Q: What chemical problem does this site on the ProP effector from Aureimonas pose?

A: The site is largely helical, with methionine, isoleucine and aromatic side chains among lysines, arginines and acids. A binder has to cover the greasy patches without leaving nearby charges short of water or a partner. Every structure and outcome here comes from computer prediction, not measurement.

Q: The target's sequence is: MTDTAPKPPALWTKKRGPINATAHNVEVAKTINLFLIAPIAVLPDSTDGIMRPFAIGIGAEIKARMKPDAKWSDVSRAIRKYVRSRSYLFAVAQPDAMRHDIDGNPVEPVSKADRMTAMIDWTSIKTTFEKRKSEQALVDQADQAAAA

The starting minibinder, 93 residues long, is: QRRTYRELFESMSYREFVRRGRRWLRENLGIDLGDSDDFDEDEEDWRYVPVLALALLGAENGESLSTTRELVDLTLAALQSDNDDFDDDFDDD

The predicted pose of the binder on its target:
Amino acid sequence: MTDTAPKPPALWTKKRGPINATAHNVEVAKTINLFLIAPIAVLPDSTDGIMRPFAIGIGAEIKARMKPDAKWSDVSRAIRKYVRSRSYLFAVAQPDAMRHDIDGNPVEPVSKADRMTAMIDWTSIKTTFEKRKSEQALVDQADQAAAA
Amino acid sequence: QRRTYRELFESMSYREFVRRGRRWLRENLGIDLGDSDDFDEDEEDWRYVPVLALALLGAENGESLSTTRELVDLTLAALQSDNDDFDDDFDDD
């Protein structure tokens, strides 16, 4: 017998590569683009599109392209929602992740510190999801037992 | 709390972060994430960054051992799940 905990199984085996946008990501991207004079290529326009981590400083380029009557507070809120999404964070966390300029061109690797931060943020979202899923399953089970 | 993680990562090298986190988990929770100093940062250790961060931030922030154990256990279970395409749109609620 052994008192030593077994080595945890491999926790992350997802293939490196493009991370597709979800319908939610596309909807938020459309909201960002609605504040701009023209859509920007770094954002996905369909679920066939990919999530492209933003270049450092892209906010100034986005701000320069706002419609005259748009408010930065509204645009920045939509950007924040976009960059905090599961798919965006997962894209930032990839070992080969690149930052992209406003035209969608890769410009530099995501730094190690930023990849670590994105990994933590993504994992926190997944942990919350798994906890809610587990709690809902227990509630459903109790409800079925009570109905008997 | 990104700011708190950033402060941790800026306070020590990646190698020291991994070494301290693995030691803390082994000594306090009995969790063994590996025992080799030949840690490849592009492979196994990278996947455990969230667990290591929870351990070291919990210790620094004075979290109780039971709270840190619960968070570590939940995080490990979530990382073992194959569902990386989980639906996260409920955060608007």
């Amino acid at each position: 017998m052994t008192d030593t905990a077994p080595k945890p199984p491999a926790l992350w085996t997802k293939k490196r590569g493009p991370i597709n946008a979800t319908a939610h990501n596309v909807e938020v991207a459309k909201t960002i683009n609605l504040f701009l004079i023209a859509p920007i290529a770094v954002l996905p326009d369909s679920t066939d599109g990919i999530m492209r981590p933003f270049a450092i400083g892209i906010g100034a380029e986005i701000k320069a392209r706002m419609k005259p009557d748009a408010k930065w507070s509204d645009v920045s809120r939509a950007i924040r929602k976009y960059v905090r999404s599961r798919s965006y964070l997962f894209a930032v966390a990839q070992p080969d992740a690149m930052r992209h300029d406003i035209d969608g061109n890769p410009v530099e690797p995501v730094s190690k510190a930023d990849r670590m931060t994105a990994m933590i943020d993504w994992t926190s979202i997944k942990t919350t999801f798994e906890k809610r899923k587990s709690e809902q399953a227990l509630v459903d089970q109790a409800d079925q037992a009570a109905a008997a | 709390q990104r700011r708190t993680y950033r402060e941790l990562f800026e306070s020590m090298s990646y190698r020291e972060f991994v070494r301290r986190g693995r030691r803390w988990l082994r000594e306090n929770l009995g969790i063994d994430l590996g025992d080799s100093d030949d840690f490849d940062e592009d492979e196994e250790d990278w996947r455990y960054v969230p667990v290591l961060a929870l351990a070291l931030l919990g210790a620094e922030n004075g979290e109780s051992l039971s709270t840190t154990r619960e968070l570590v256990d939940l995080t490990l279970a979530a990382l073992q799940s194959d569902n990386d395409d989980f639906d996260d749109d409920f955060d608007d609620d």

What does the binder change F86→M do?

A: It is predicted to bind far worse. F86, in the binder's tail loop, lies against target R86, W122, I125, K126 and F129, and makes a backbone hydrogen bond to that arginine. With methionine, no reliable pose emerges. A flexible chain probably cannot fill this space as a flat ring does.

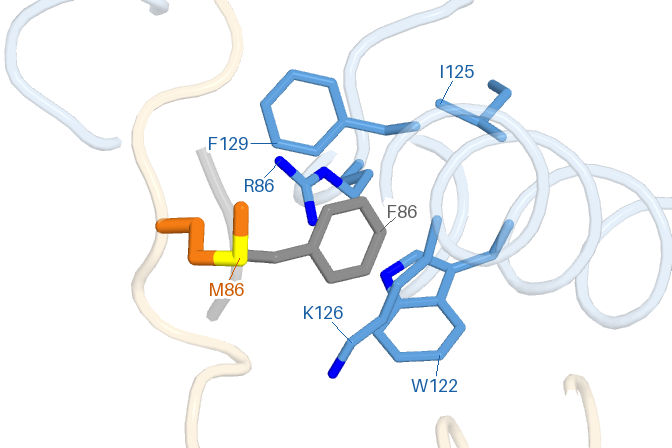
F86→M beside target R86, W122, I125, K126 and F129, with the old side chain gray, the new one orange and target residues blue. Here and below, any dashes link polar atoms that lie close in one sampled model; the text follows the consensus of the predictions, so the two can differ.

Q: What about F17→K with Y48→W?

A: The modelled interaction gets much weaker. F17 in binder helix 2 covers target M116, while Y48 in helix 3 has no consistent contact. The variant finds no dependable placement. Putting a charge against methionine could be costly, but neither change is isolated.

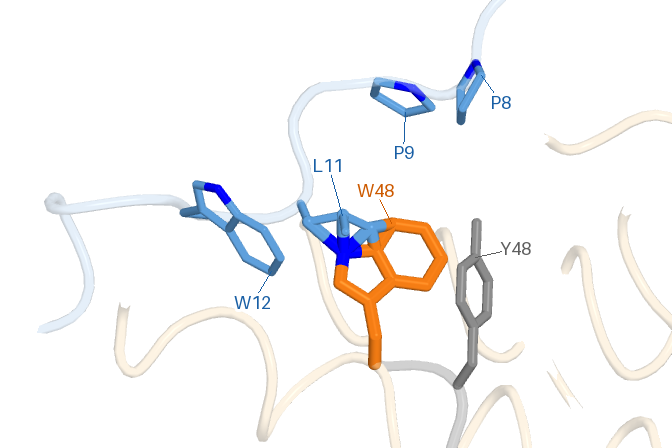
Y48→W near target P8, P9, L11 and W12.

Q: And W46→F?

A: This comes out ahead in the prediction and becomes the running best. The smaller ring in helix 3 keeps tryptophan's contacts with target K112, R115 and M116, and binder R47 gains a hydrogen bond to the backbone of target P8. Phenylalanine may simply sit more comfortably there.

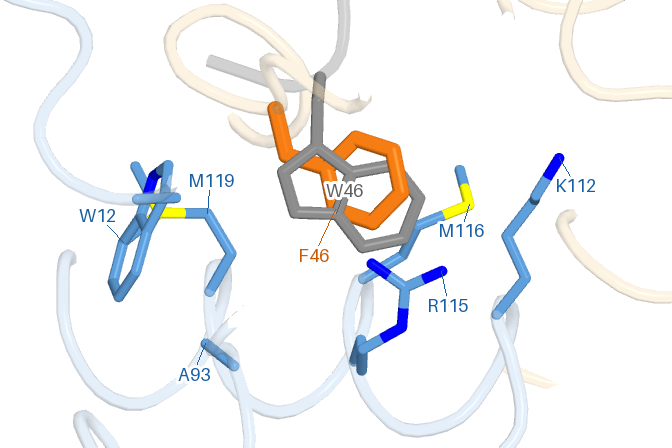
W46→F among target W12, K112, R115, M116 and M119.

Q: With F46 kept, what does E43→D do?

A: The prediction is essentially unchanged, so the running best stands. The loop glutamate has no lasting contact, and aspartate only grazes target W12 and P95. Binder D88 gains contact with target S85, while the R47 hydrogen bond and binder D85's salt bridge to target R86 disappear.

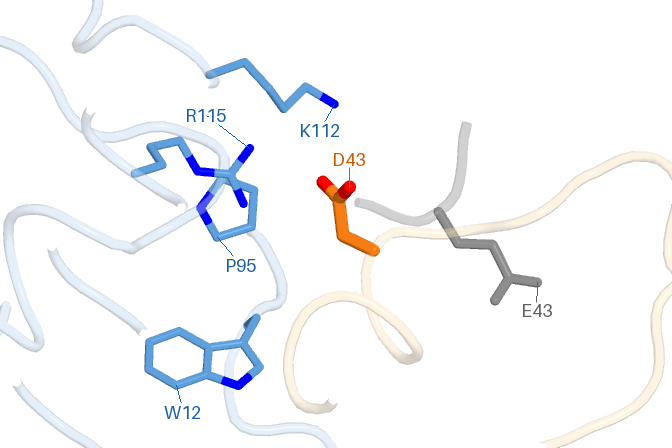
E43→D near target W12, P95, K112 and R115.

Q: How does D84→L fare?

A: It is strongly disfavored by the calculation. D84 in the tail rests on target W122, pairs with target K126 and makes a backbone hydrogen bond to target R86. Leucine cannot supply the salt bridge, and no convincing pose remains.

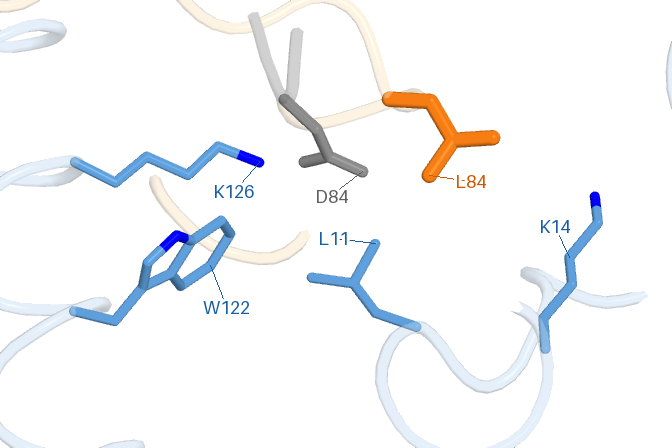
D84→L, laid onto the earlier pose, near target L11, K14, W122 and K126.

Q: And D84→G?

A: This is expected to hurt badly. Glycine merely brushes target K15, and the binder moves. Binder D82 now reaches target L11, R86 and W122, but binder A78 and S81 lose their hydrogen bonds to target K126, and S81 its bond to target E130. Since both leucine and glycine fare poorly, the carboxylate probably matters.

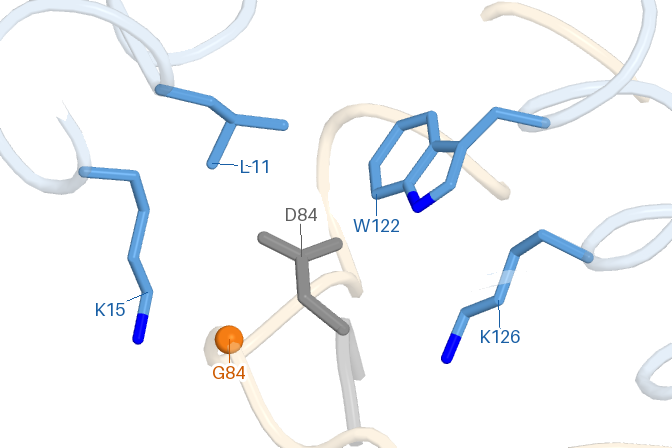
D84→G near target L11, K15, W122 and K126.

Q: What happens with N83→Y?

A: The variant falls far behind in the prediction. Binder N83 makes a backbone hydrogen bond to target K126. Tyrosine instead meets target I19, F90 and W122 and hydrogen-bonds to target S87, in an altered pose. K126 gains other bonds but loses the backbone bonds from binder A78 and S81, and binder D85 approaches the like-charged target E130. The ring's contacts seem to come at the loop's expense.

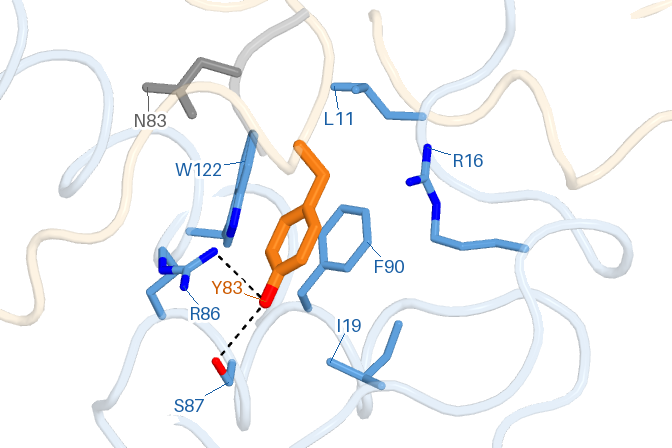
N83→Y, with the old binder laid onto the new pose, near target I19, S87, F90 and W122.

Q: What about P50→F?

A: Predicted binding is far worse. P50 in helix 3 nestles against target M119, I120 and T123. Phenylalanine leaves no trustworthy pose, perhaps because this spot is fitted to proline's compact shape.

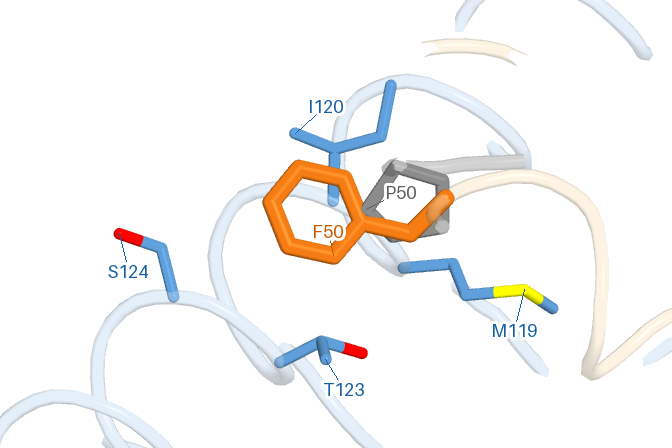
P50→F beside target M119, I120, T123 and S124.

Q: And V49→Y together with P50→V?

A: The calculation heavily disfavors the pair. Binder V49 touches target M116, next to the proline's patch, and the variant cannot be placed with confidence. Crowding or an altered helix could be responsible, and the blame cannot be divided between the changes.

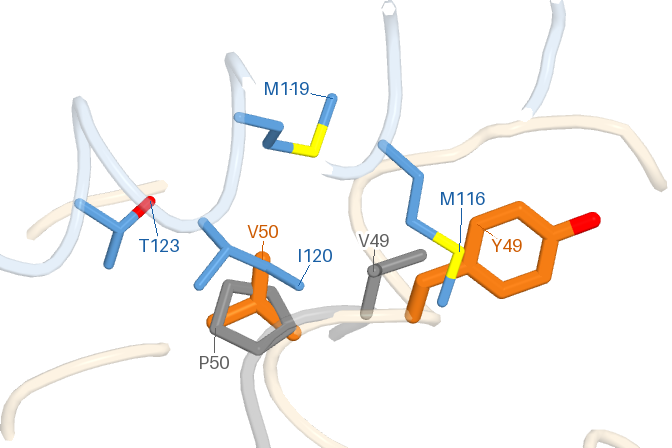
V49→Y and P50→V beside target M116, M119, I120 and T123.

Q: What does N83→W with D84→G give?

A: A much weaker modelled interaction. Both tail residues lose their bonds to target K126: tryptophan just skims target R16, and glycine holds no contact. As the binder moves, its A78, S81 and D85 also lose polar links. D84→G is already very costly alone, so tryptophan's share is unclear.

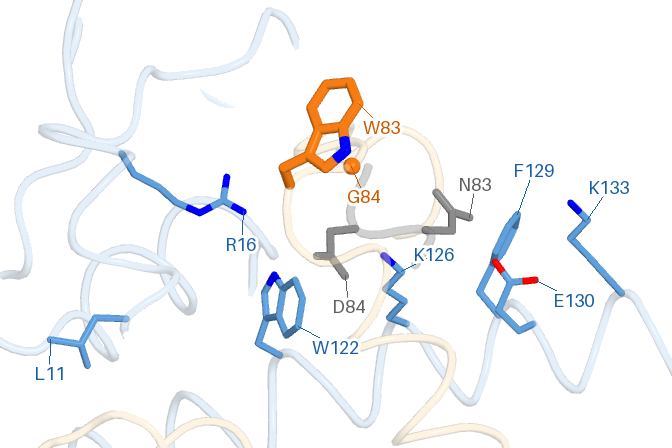
N83→W and D84→G near target R16, W122, K126 and F129.

Q: How about E44→M?

A: It is predicted to bind worse. E44, in the loop before helix 3, forms a salt bridge with target R115. Methionine gives that up for glancing contact with target W12 and T13, apparently too little compensation.

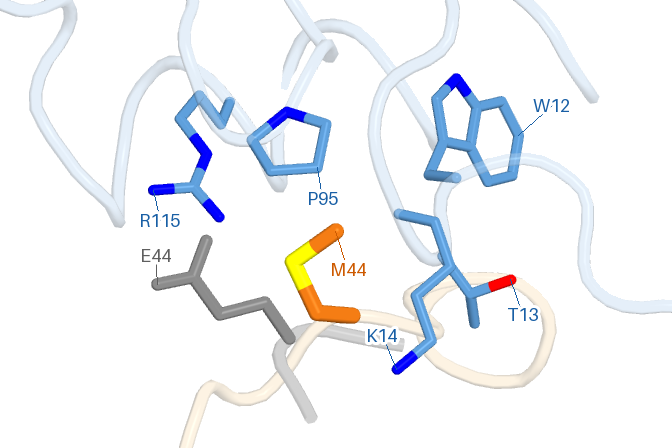
E44→M near target W12, T13 and R115.

Q: And F9→S?

A: This is expected to hurt greatly. F9 in helix 1 covers target A113, M116 and I120. With serine there is no credible pose, probably because a small polar group leaves that nonpolar patch uncovered.

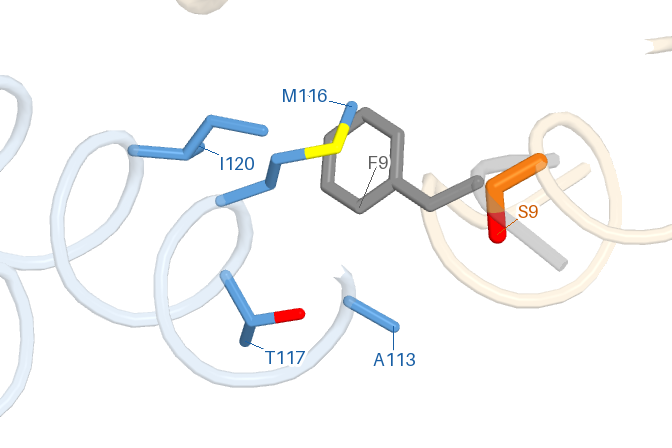
F9→S facing target A113, M116, T117 and I120.

Q: What does A78→N do?

A: It comes out far behind in the prediction. Alanine in helix 4 lies against target K126 and T127. Asparagine keeps the backbone bond to K126, hydrogen-bonds to T127 and touches target E130. However, binder S81 loses its bond to E130, and binder D84 its salt bridge to K126. The larger side chain may disturb that network.

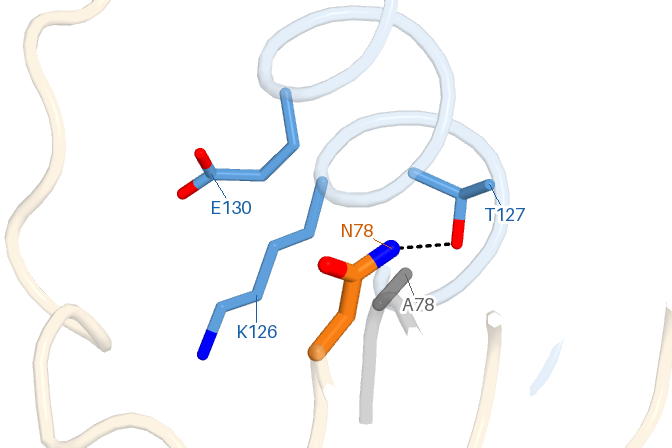
A78→N beside target K126, T127 and E130.

Q: And its neighbor, L79→V?

A: The modelled interaction weakens sharply. Valine still touches target T123, as leucine does, but the tail rearranges. Binder S81 loses its bonds to target K126 and E130, and binder D84 its bond to target R86, while new contacts form farther along. Leucine may help position the loop that follows.

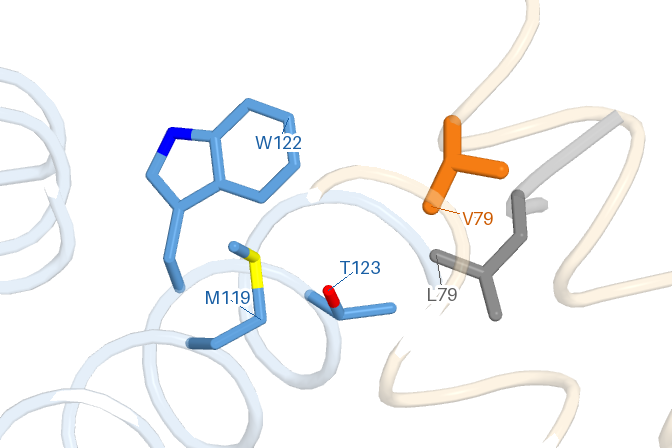
L79→V near target M119, W122 and T123.

Q: What about F90→Y in the binder?

A: It is favored by the calculation and becomes the running best. The tail phenylalanine lies on target T128, F129 and R132, whereas tyrosine has no stable contact. The pose changes, and binder D89 meets target H24. These contacts do not readily explain the gain.

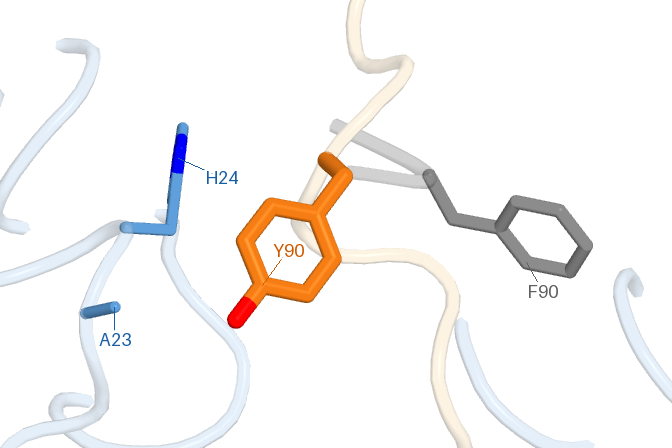
F90→Y, with the old binder laid onto the new pose, near target A23 and H24.

Q: Carrying F46 and Y90, how does D42→P fare?

A: It comes out behind in the prediction. Neither residue keeps contact with the target from this loop position, so the contacts offer no explanation. Proline may restrict the loop's shape.

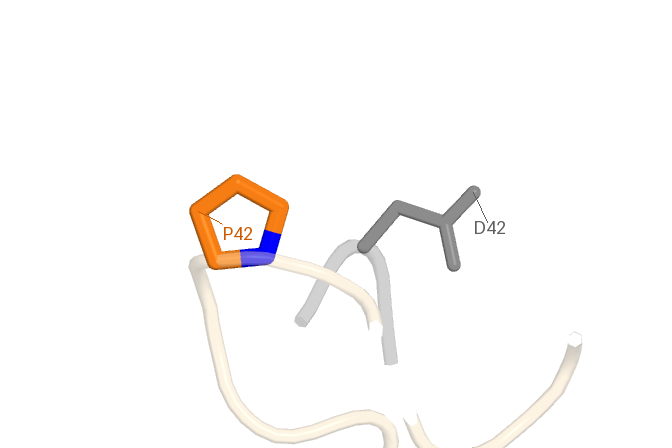
D42→P, with the old binder laid onto the new pose and no target residue close enough to draw.

Q: And F46→V?

A: The variant is predicted to bind worse. In the running best, F46 spans target W12, R115, M116 and M119. Valine reaches only M119, the binder shifts, and its D89 leaves target H24. Taken with W46→F, this suggests that a medium-sized ring fits best.

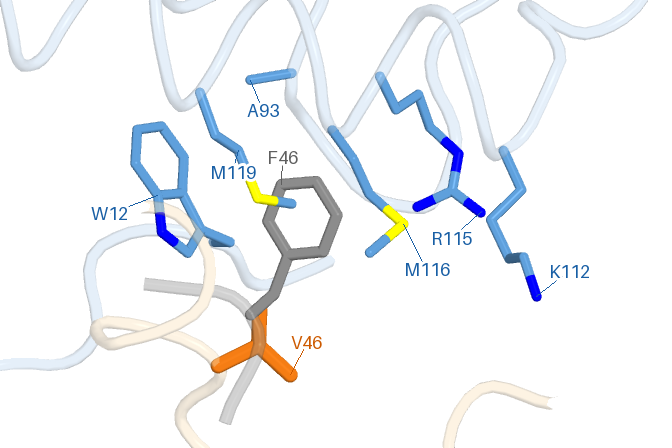
F46→V among target W12, R115, M116 and M119.

Q: What about Y5→R with L74→D?

A: The modelled interaction gets stronger, giving a new running best. Arginine in helix 1 keeps tyrosine's contact with target I120 and adds a salt bridge to target D121. In helix 4, leucine hardly reaches target T127, whereas aspartate pairs with target K131. Binder E43 also settles against target W12 and P95. Both new charges meet opposite ones, but neither change can be credited alone.

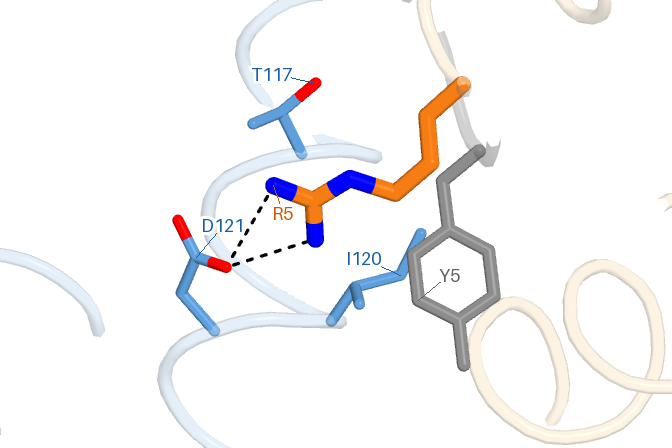
Y5→R beside target T117, I120 and D121.

Q: Which design is best overall?

A: The one carrying Y5→R, W46→F, L74→D and F90→Y. It is predicted to bind far better than the start, with a confidently modelled interface.

Its sequence is: QRRTRRELFESMSYREFVRRGRRWLRENLGIDLGDSDDFDEDEEDFRYVPVLALALLGAENGESLSTTRELVDDTLAALQSDNDDFDDDYDDD

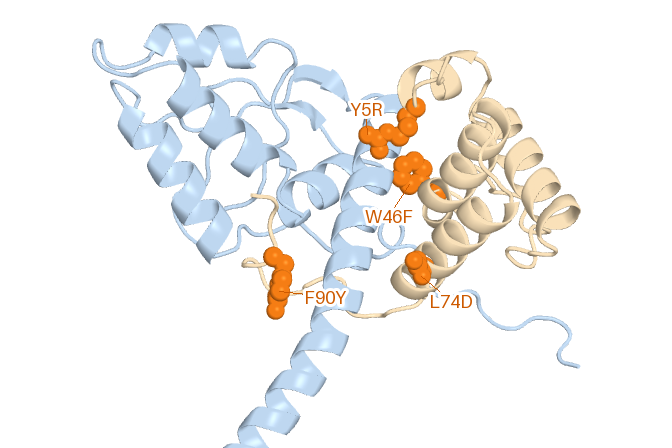
The final complex, with the target pale blue, the binder pale orange and side chains that differ from the start as orange spheres.

Q: What does this target want from a binder?

A: The predictions favor nonpolar cover for target M116, M119 and I120, supplied by rings at binder F9, F17 and F46 and compact V49 and P50. They also favor binder F86 against target W122, I125 and F129. Around target K126 and E130, they favor keeping the binder's small A78, its L79, and polar S81, N83 and D84.

At the edges, complementary charges are favored: binder E43 and E44 near target R115, and, as a pair, binder R5 and D74 facing target D121 and K131. Binder Y90, which touches target F129 in the final design, is preferred for unclear reasons.

The calculations argue against replacing the central phenylalanines with non-aromatic residues, adding bulk at binder 50, 78 or 83, removing the acids at 44 or 84, or placing proline at 42. A new contact is not expected to help when it costs the network around target K126.